The target was a TIGR03083 family protein from Micrococcales, possibly a single domain of it.

Target sequence: MRRAAEAVWQAVHSERRRLAADLSDLRDEQWRFPSLCRGWDVHDVLAHLVDTARTGRFAFVRDLLAARMDFDRANENGIAREKRQDPQDTINAFGEAANLTRTPPANLTTRLVEAIVHGEDIRRPLDIAGSYPEPAVVQALT

Starting nanobody, numbered sequentially along the chain like the target: QVQLQESGGGLVQAGGSLRLSCAASGSLSDYYLMGWYRQAPGKQREFVAISSDTRTAYAGSVKGRFTISRDNAKNTVYLQMNSLEPEDTAVYYCNVKDYDGSYWGQGTQVTVSA

In silico complex, binder last:
């Protein structure tokens, strides 16, 4: 159990750092590319990932209550909190949060699914190839 | 099999206009992202304009001069290029993306003379 959780977090942390590196050289206009998340640009998705990386159990419940049990509103509120005016500052915030192990009251593997799926929501529109370790891909598909 | 056919390129004097068309096989509603890219000789392919159903984005060098649009009934994506400059000279490529992949046309040459 503990070794499995450590492996999941190692994969999540590695994916967060890889995504931050992939985005370090984007031009300002590329940050406004539409993502695979309908209604969100690339910068919005990254800000969402910063928010979820920082959101523990109590913060998750607090934020959902503040959003009146509306998950979409909670997500938009989190994006608004974490989206910096300069996208490089949002990348820096993501790097600072990259090693956190905060999670909502949900299955731990959802953290890996989120990291890979939202990573692809950013990378595909930008034509950036993802390079995922085989164990991370297997876990995300199960 | 996704197939894309670009048309509308050619030679134009600086300050002129061109409209590029990209006819897609199948329905445009199958794609979450559509766009135009260009590649000048000796340079990397660069983004020009892209559109989803909710957002558009333009490269800074073309913003205000170029407009991406679509006609779902004709399954065609357009790029209206106004106030063309010699620096816009390139091969222009249509691109569409669905959840399975990213698909490219063969390109159409745009040449802007001084």
């Amino acid at each position: 159990m503990r070794r499995a959780a450590e492996a999941v977090w190692q994969a999540v942390h590695s994916e967060r750092r890889r995504l931050a590196a992939d985005l370090s050289d984007l031009r300002d206009e590329q940050w406004r590319f539409p993502s695979l998340c309908r209604g969100w640009d690339v910068h919005d998705v990254l800000a969402h990932l910063v928010d979820t990386a920082r959101t523990g159990r109590f913060a998750f419940v607090r934020d959902l209550l503040a959003a009146r049990m509306d998950f979409d509103r909670a997500n938009e509120n989190g994006i608004a909190r974490e989206k910096r005016q300069d996208p490089q500052d949002t990348i820096n915030a993501f790097g600072e949060a990259a090693n956190l192990t905060r999670t909502p009251p949900a299955n731990l593997t959802t953290r890996l699914v989120e990291a890979i799926v939202h990573g692809e929501d950013i990378r595909r529109p930008l034509d950036i190839a993802g390079s995922y370790p085989e164990p991370a891909v297997v876990q995300a598909l199960t | 099999q996704v197939q894309l056919q670009e048309s509308g390129g050619g030679l134009v004097q600086a300050g002129g206009s061109l409209r590029l068309s990209c006819a897609a096989s199948g329905s445009l509603s199958d794609y979450y992202l559509m766009g135009w890219y260009r590649q000048a000789p000796g340079k990397q392919r660069e983004f020009v304009a892209i559109s989803s159903d909710t957002r558009t984005a333009y490269a800074g060098s073309v913003k205000g001069r170029f407009t991406i649009s679509r006609d779902n009934a004709k399954n065609t994506v357009y790029l209206q290029m106004n106030s063309l400059e010699p620096e816009d000279t390139a091969v222009y490529y249509c691109n569409v993306k669905d959840y399975d992949g990213s698909y490219w046309g063969q390109g159409t040459q745009v040449t802007v003379s001084a």

All structures and binding effects described here were computed, and none was measured.

The first mutant, D53N, changed a CDR2 aspartate that formed a salt bridge with target R38. Predicted affinity fell sharply, and no reliable binding pose emerged. Asparagine is close to aspartate in size but neutral, so the lost charge pairing probably contributed.

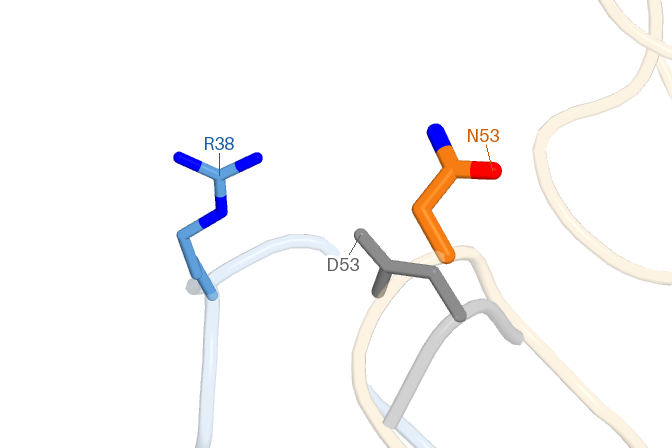
D53N beside target R38, with the old side chain in gray, the new one in orange and target residues in blue. Throughout, dashed lines are the polar contacts of just the one model drawn; the text goes by what most predictions agree on, which may be fewer bonds.

S52I replaced the neighboring serine, which rested against target P34. This mutant badly underperformed in silico and could not be placed with confidence. Although a hydrophobic group can suit a proline ring, the branched isoleucine may have needed more room than the site offered.

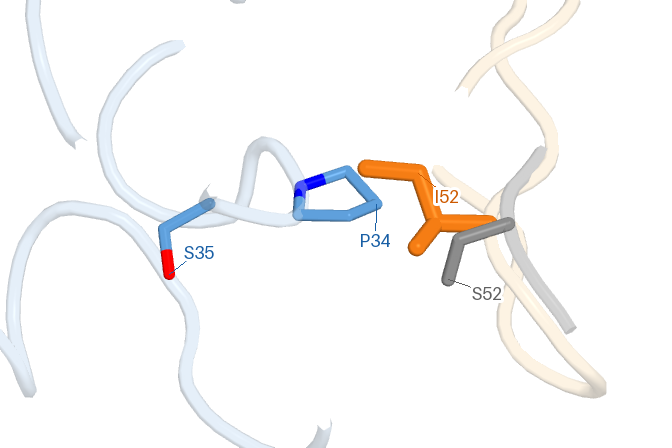
S52I laid onto the earlier pose, near target P34 and S35.

Y32R/L33E altered CDR1, where Y32 lay against target L36 and L33 touched target P34 and P125. The pair was predicted to impair binding severely and left the pose uncertain. Both swaps brought charge to a nonpolar surface, a plausible cost, though their effects could not be separated.

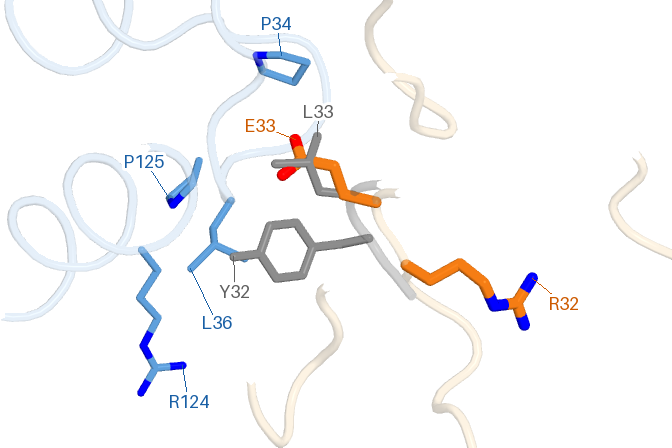
Y32R/L33E overlaid on the earlier pose, with target P34, L36, R124 and P125.

R55T removed a CDR2 arginine that packed against target P34, W40 and D41, hydrogen-bonded to the G39 backbone and formed salt bridges with D41 and D44. Predicted affinity dropped steeply, with no dependable pose. Threonine presumably lacked both the reach and the positive charge that suited this acidic patch.

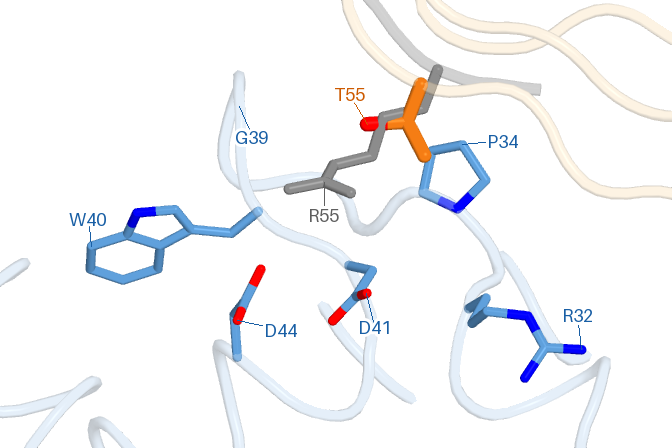
R55T among target R32, P34, G39, W40, D41 and D44.

L33R changed only the leucine that touched target P34 and P125. The mutant underperformed by a wide margin in silico, and its placement was unresolved. Together with the earlier glutamate mutant, it suggested that these proline rings favored a nonpolar partner over a charged one.

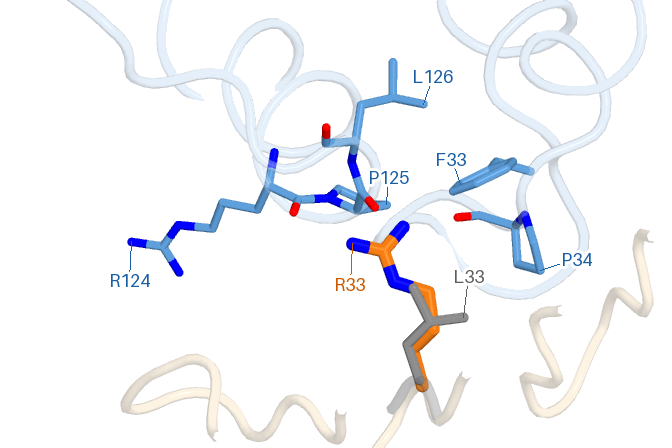
L33R superimposed on the earlier pose, near target F33, P34, R124, P125 and L126.

I50P swapped a CDR2 isoleucine that packed against target F33 and P34. Predicted affinity rose, and this mutant became the current lead. Proline kept both contacts, while binder T54 gained a hydrogen bond to the target G39 backbone and binder K63 no longer sat near the like-charged target R32. The benefit may therefore have come from a small shift in how the nanobody sat.

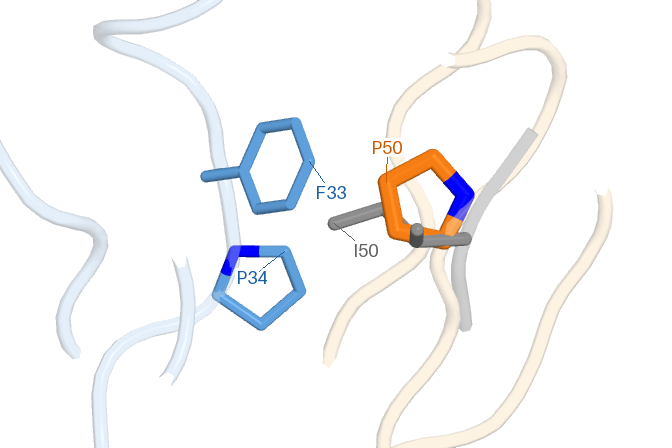
I50P beside target F33 and P34.

Y32F/D53S changed the tyrosine on target L36 and the aspartate paired with target R38. It underperformed the current lead in silico. F32 still lay against L36, but S53 only grazed R38, making the missing salt bridge the likelier cause. A pose survived here, unlike with D53N, so charge alone may not have explained that earlier, larger loss.

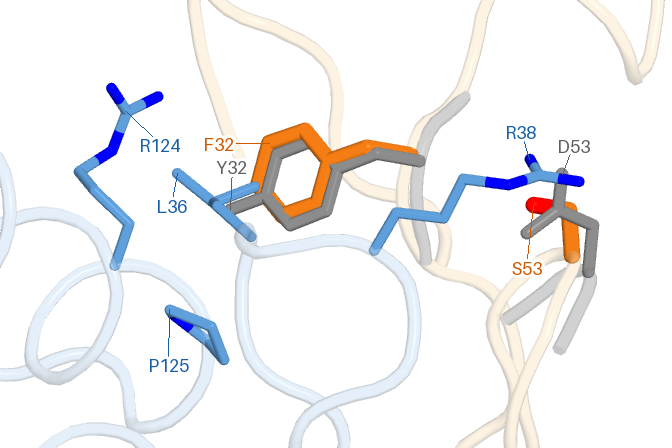
Y32F/D53S with target L36, R38, R124 and P125.

Y32N/R55K again replaced the tyrosine on target L36, along with the arginine that lay across target P34, G39, W40 and D41 and paired with D41 and D44. The swaps were predicted to improve binding, and the mutant took over as the current lead. N32 kept contact with L36 and added a hydrogen bond to its backbone. K55 still packed against G39, W40 and D41, but without the arginine's salt bridges or hydrogen bond. Binder L33 gained contact with target S35 and L36, and binder D53 packed against target R38, while binder P50 left target P34. A closer CDR1 fit was a plausible source of the gain.

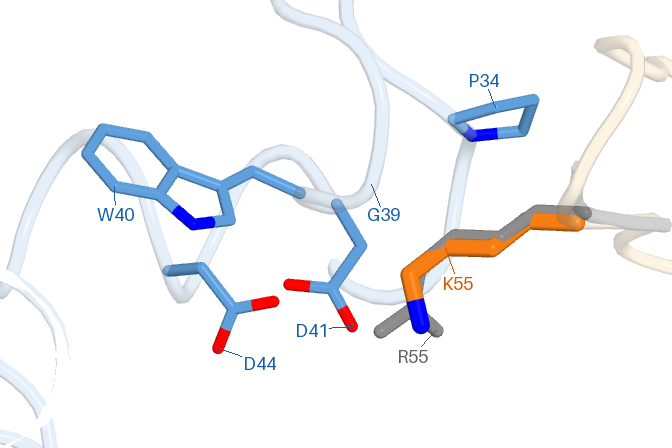
The R55K swap of Y32N/R55K, with target P34, G39, W40, D41 and D44.

Y99F removed the hydroxyl from a CDR3 tyrosine that touched target L36 and D121, hydrogen-bonded to D121 and bonded through its backbone to target R124. Predicted affinity was essentially unchanged, and the swap was not kept. F99 retained the L36 contact and the backbone bond, and met target V117 and E120 in place of D121. Either the hydroxyl contributed little or the new packing made up for it.

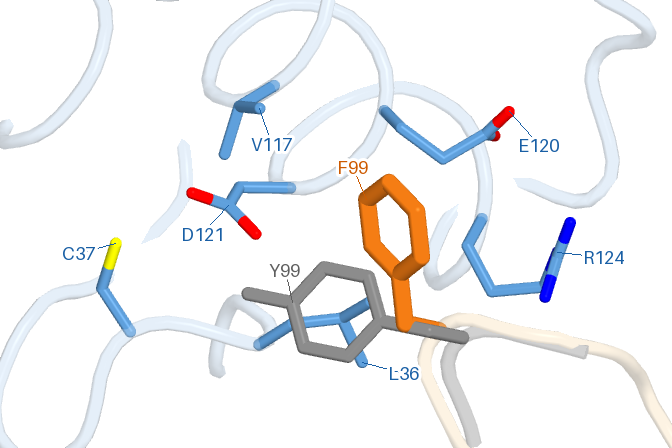
Y99F amid target L36, C37, V117, E120, D121 and R124.

P50F/G101F replaced the proline on target F33 and a CDR3 glycine whose backbone hydrogen-bonded to target R124. A large fall in predicted affinity followed, and no credible pose was found. Either new ring could have crowded the interface, and losing glycine could also have strained the loop.

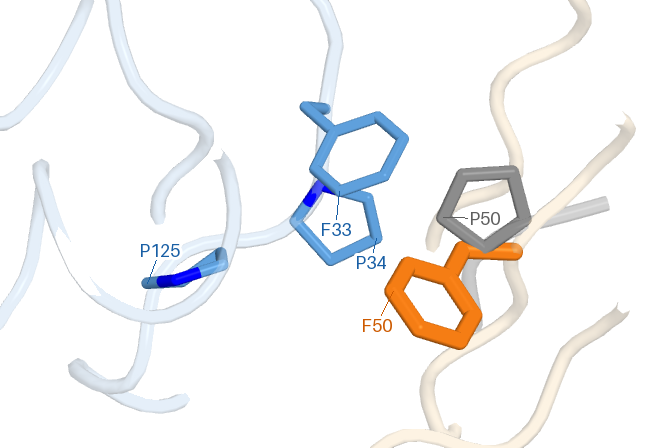
The P50F swap of P50F/G101F, near target F33, P34 and P125.

D100W changed a CDR3 aspartate that only brushed target R124. The mutant performed on a par with the current lead in silico and was set aside. Tryptophan made equally little contact, suggesting that this side chain lay mostly outside the interface.

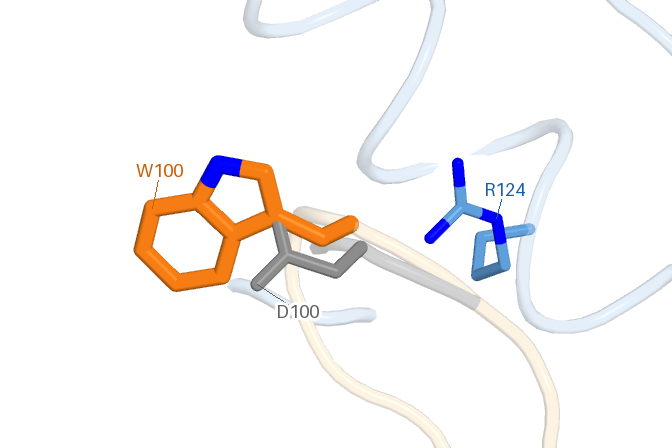
D100W beside target R124.

K55P/G101S altered the lysine lying on target G39, W40 and D41 and the glycine bonded to target R124. The combination was predicted to impair binding greatly and gave no trustworthy pose. Proline could not match the lysine's reach, and serine permits fewer backbone conformations than glycine, so either swap might have been responsible.

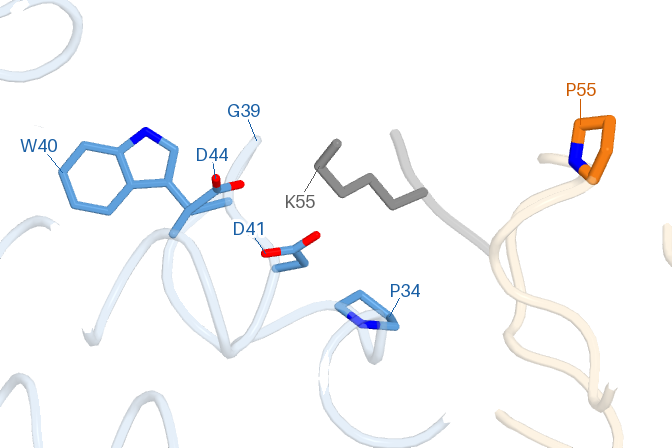
The K55P swap of K55P/G101S laid onto the earlier pose, with target P34, G39, W40, D41 and D44.

K55R restored the original residue in place of the lysine on target G39, W40 and D41. Predicted affinity held level, and lysine stayed. Arginine regained the target P34 contact, the G39 backbone bond and the salt bridges with D41 and D44, to no net advantage, perhaps because exposed charge pairs compete with water. Either long, basic residue thus seemed to serve, which pointed to Y32N as the main source of the gain from Y32N/R55K.

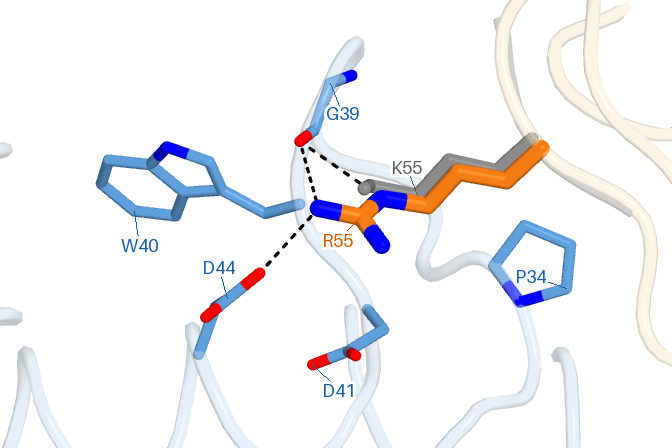
K55R among target P34, G39, W40, D41 and D44.

D98Y replaced a CDR3 aspartate that hydrogen-bonded to target R124 through its backbone. The mutant fell far short of the current lead in silico, with no settled pose. The contacts did not explain this, since tyrosine has the same backbone groups, but the aspartate may have helped shape the loop.

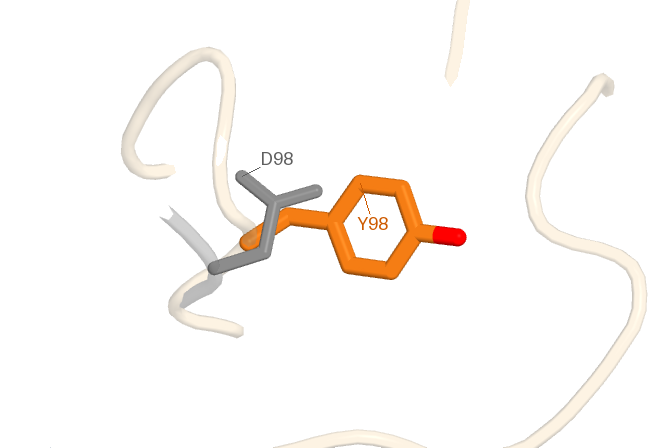
D98Y overlaid on the earlier pose, with no target residue close enough to be drawn.

D53E/K55Y changed the aspartate that packed and paired with target R38 and the lysine on target G39, W40 and D41. Predicted affinity plunged, and the complex could not be modelled confidently. Glutamate kept the charge but lengthened the side chain, while tyrosine put a neutral ring by the acidic patch. Either could have spoiled the fit.

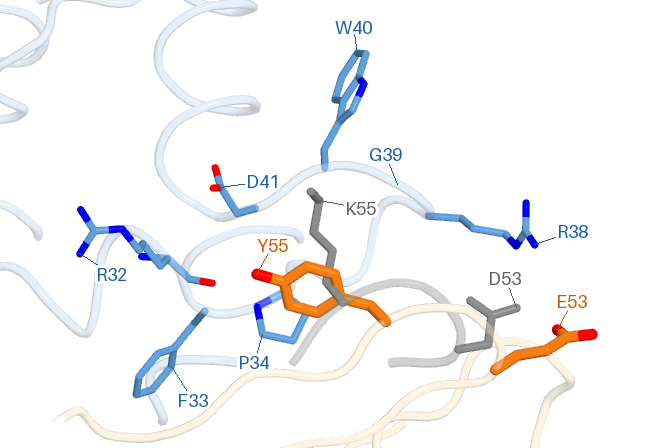
D53E/K55Y superimposed on the earlier pose, with target R32, F33, P34, R38, G39, W40 and D41.

G101R changed only the glycine whose backbone bonded to target R124. It was predicted to impair binding. That bond survived, and binder P50 and K55 gained contact with target P34, but binder N32 lost its hydrogen bond to target L36, binder L33 left target S35 and binder S52 left P34. A side chain here apparently shifted the fit across the other loops, in keeping with the poor predictions for both double mutants that replaced this glycine.

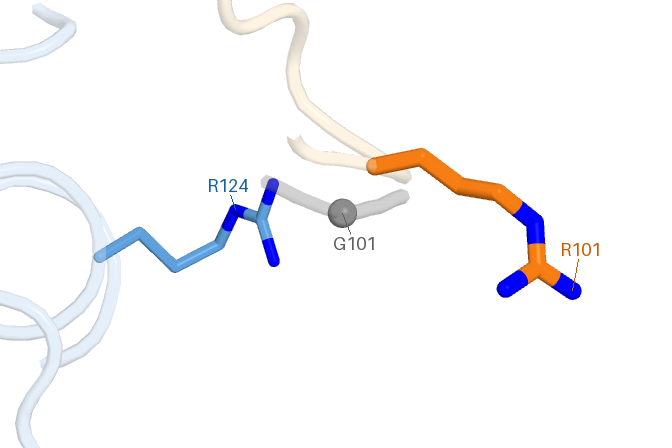
G101R next to target R124.

P50I returned isoleucine to the position where proline now touched only target F33. The mutant outperformed the current lead in silico and replaced it. I50 reached both F33 and P34, and binder Y31 packed against target L36 and C37 and hydrogen-bonded to the S35 backbone. Meanwhile, binder N32 lost its contacts with L36, and binder D53 its packing against target R38. Since the opposite swap had been favored earlier, the preference at position 50 seemed to depend on the residues at 32 and 55.

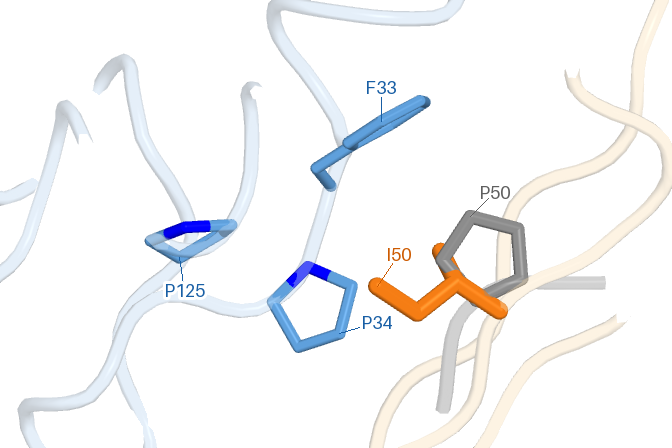
P50I with target F33, P34 and P125.

S52T added a methyl group to the serine resting on target P34. Predicted affinity declined, and serine was retained. T52 still touched P34, but binder L33 lost contact with target P34 and L36, and binder K55 with target D41. As with isoleucine, a branched side chain probably took up too much space.

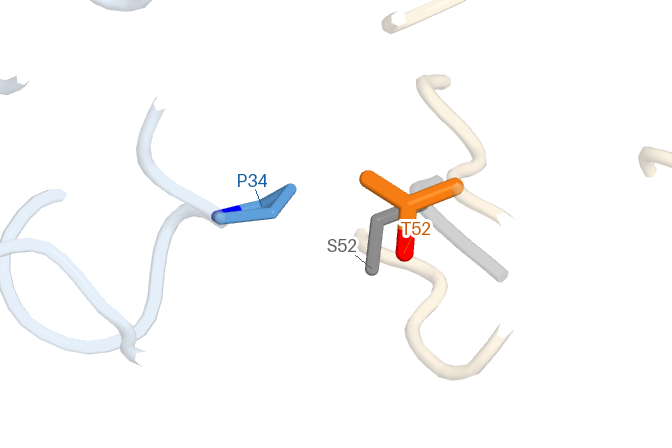
S52T against target P34.

The best design overall was the lead produced by P50I, which differed from the start only by Y32N/R55K. It far outperformed the starting nanobody in silico, and its interface was predicted with confidence.

Final sequence: QVQLQESGGGLVQAGGSLRLSCAASGSLSDYNLMGWYRQAPGKQREFVAISSDTKTAYAGSVKGRFTISRDNAKNTVYLQMNSLEPEDTAVYYCNVKDYDGSYWGQGTQVTVSA

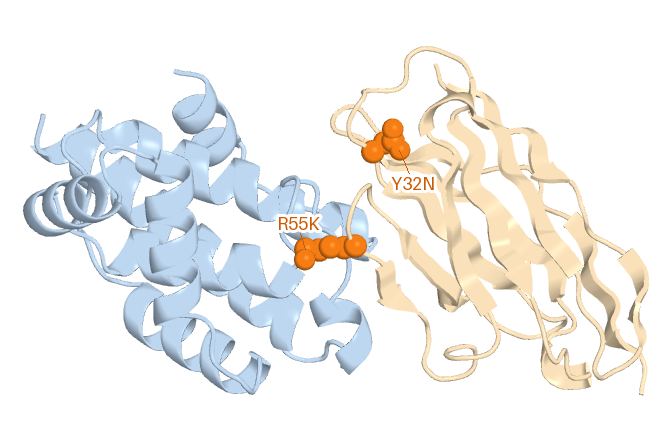
The whole final complex, with the target in pale blue, the binder in pale orange and the side chains that differ from the start as orange spheres.

The predictions favored a binder that covered the target's loop from F33 to D41 with nonpolar side chains of fitting size. Binder L33 lay on target P34, S35, L36 and P125, while binder F47, I50 and A57 gathered around target F33. The rings of binder Y31 and Y99 both met target L36, and phenylalanine served equally at 99. Asparagine was favored at binder position 32, although it lost its direct contacts along the way.

The charged sites favored aspartate at binder position 53, opposite target R38, and lysine or arginine at 55, over target W40 and D41. Binder K97 and Y37, neither of them varied, engaged target D127, while the backbones of binder D98 and Y99 bonded to target R124. Position 100 tolerated bulk without benefit. The predictions argued against charge at binder position 33, branching at 52, loss of the acid at 53, a short neutral residue at 55, tyrosine at 98 and replacement of the glycine at 101.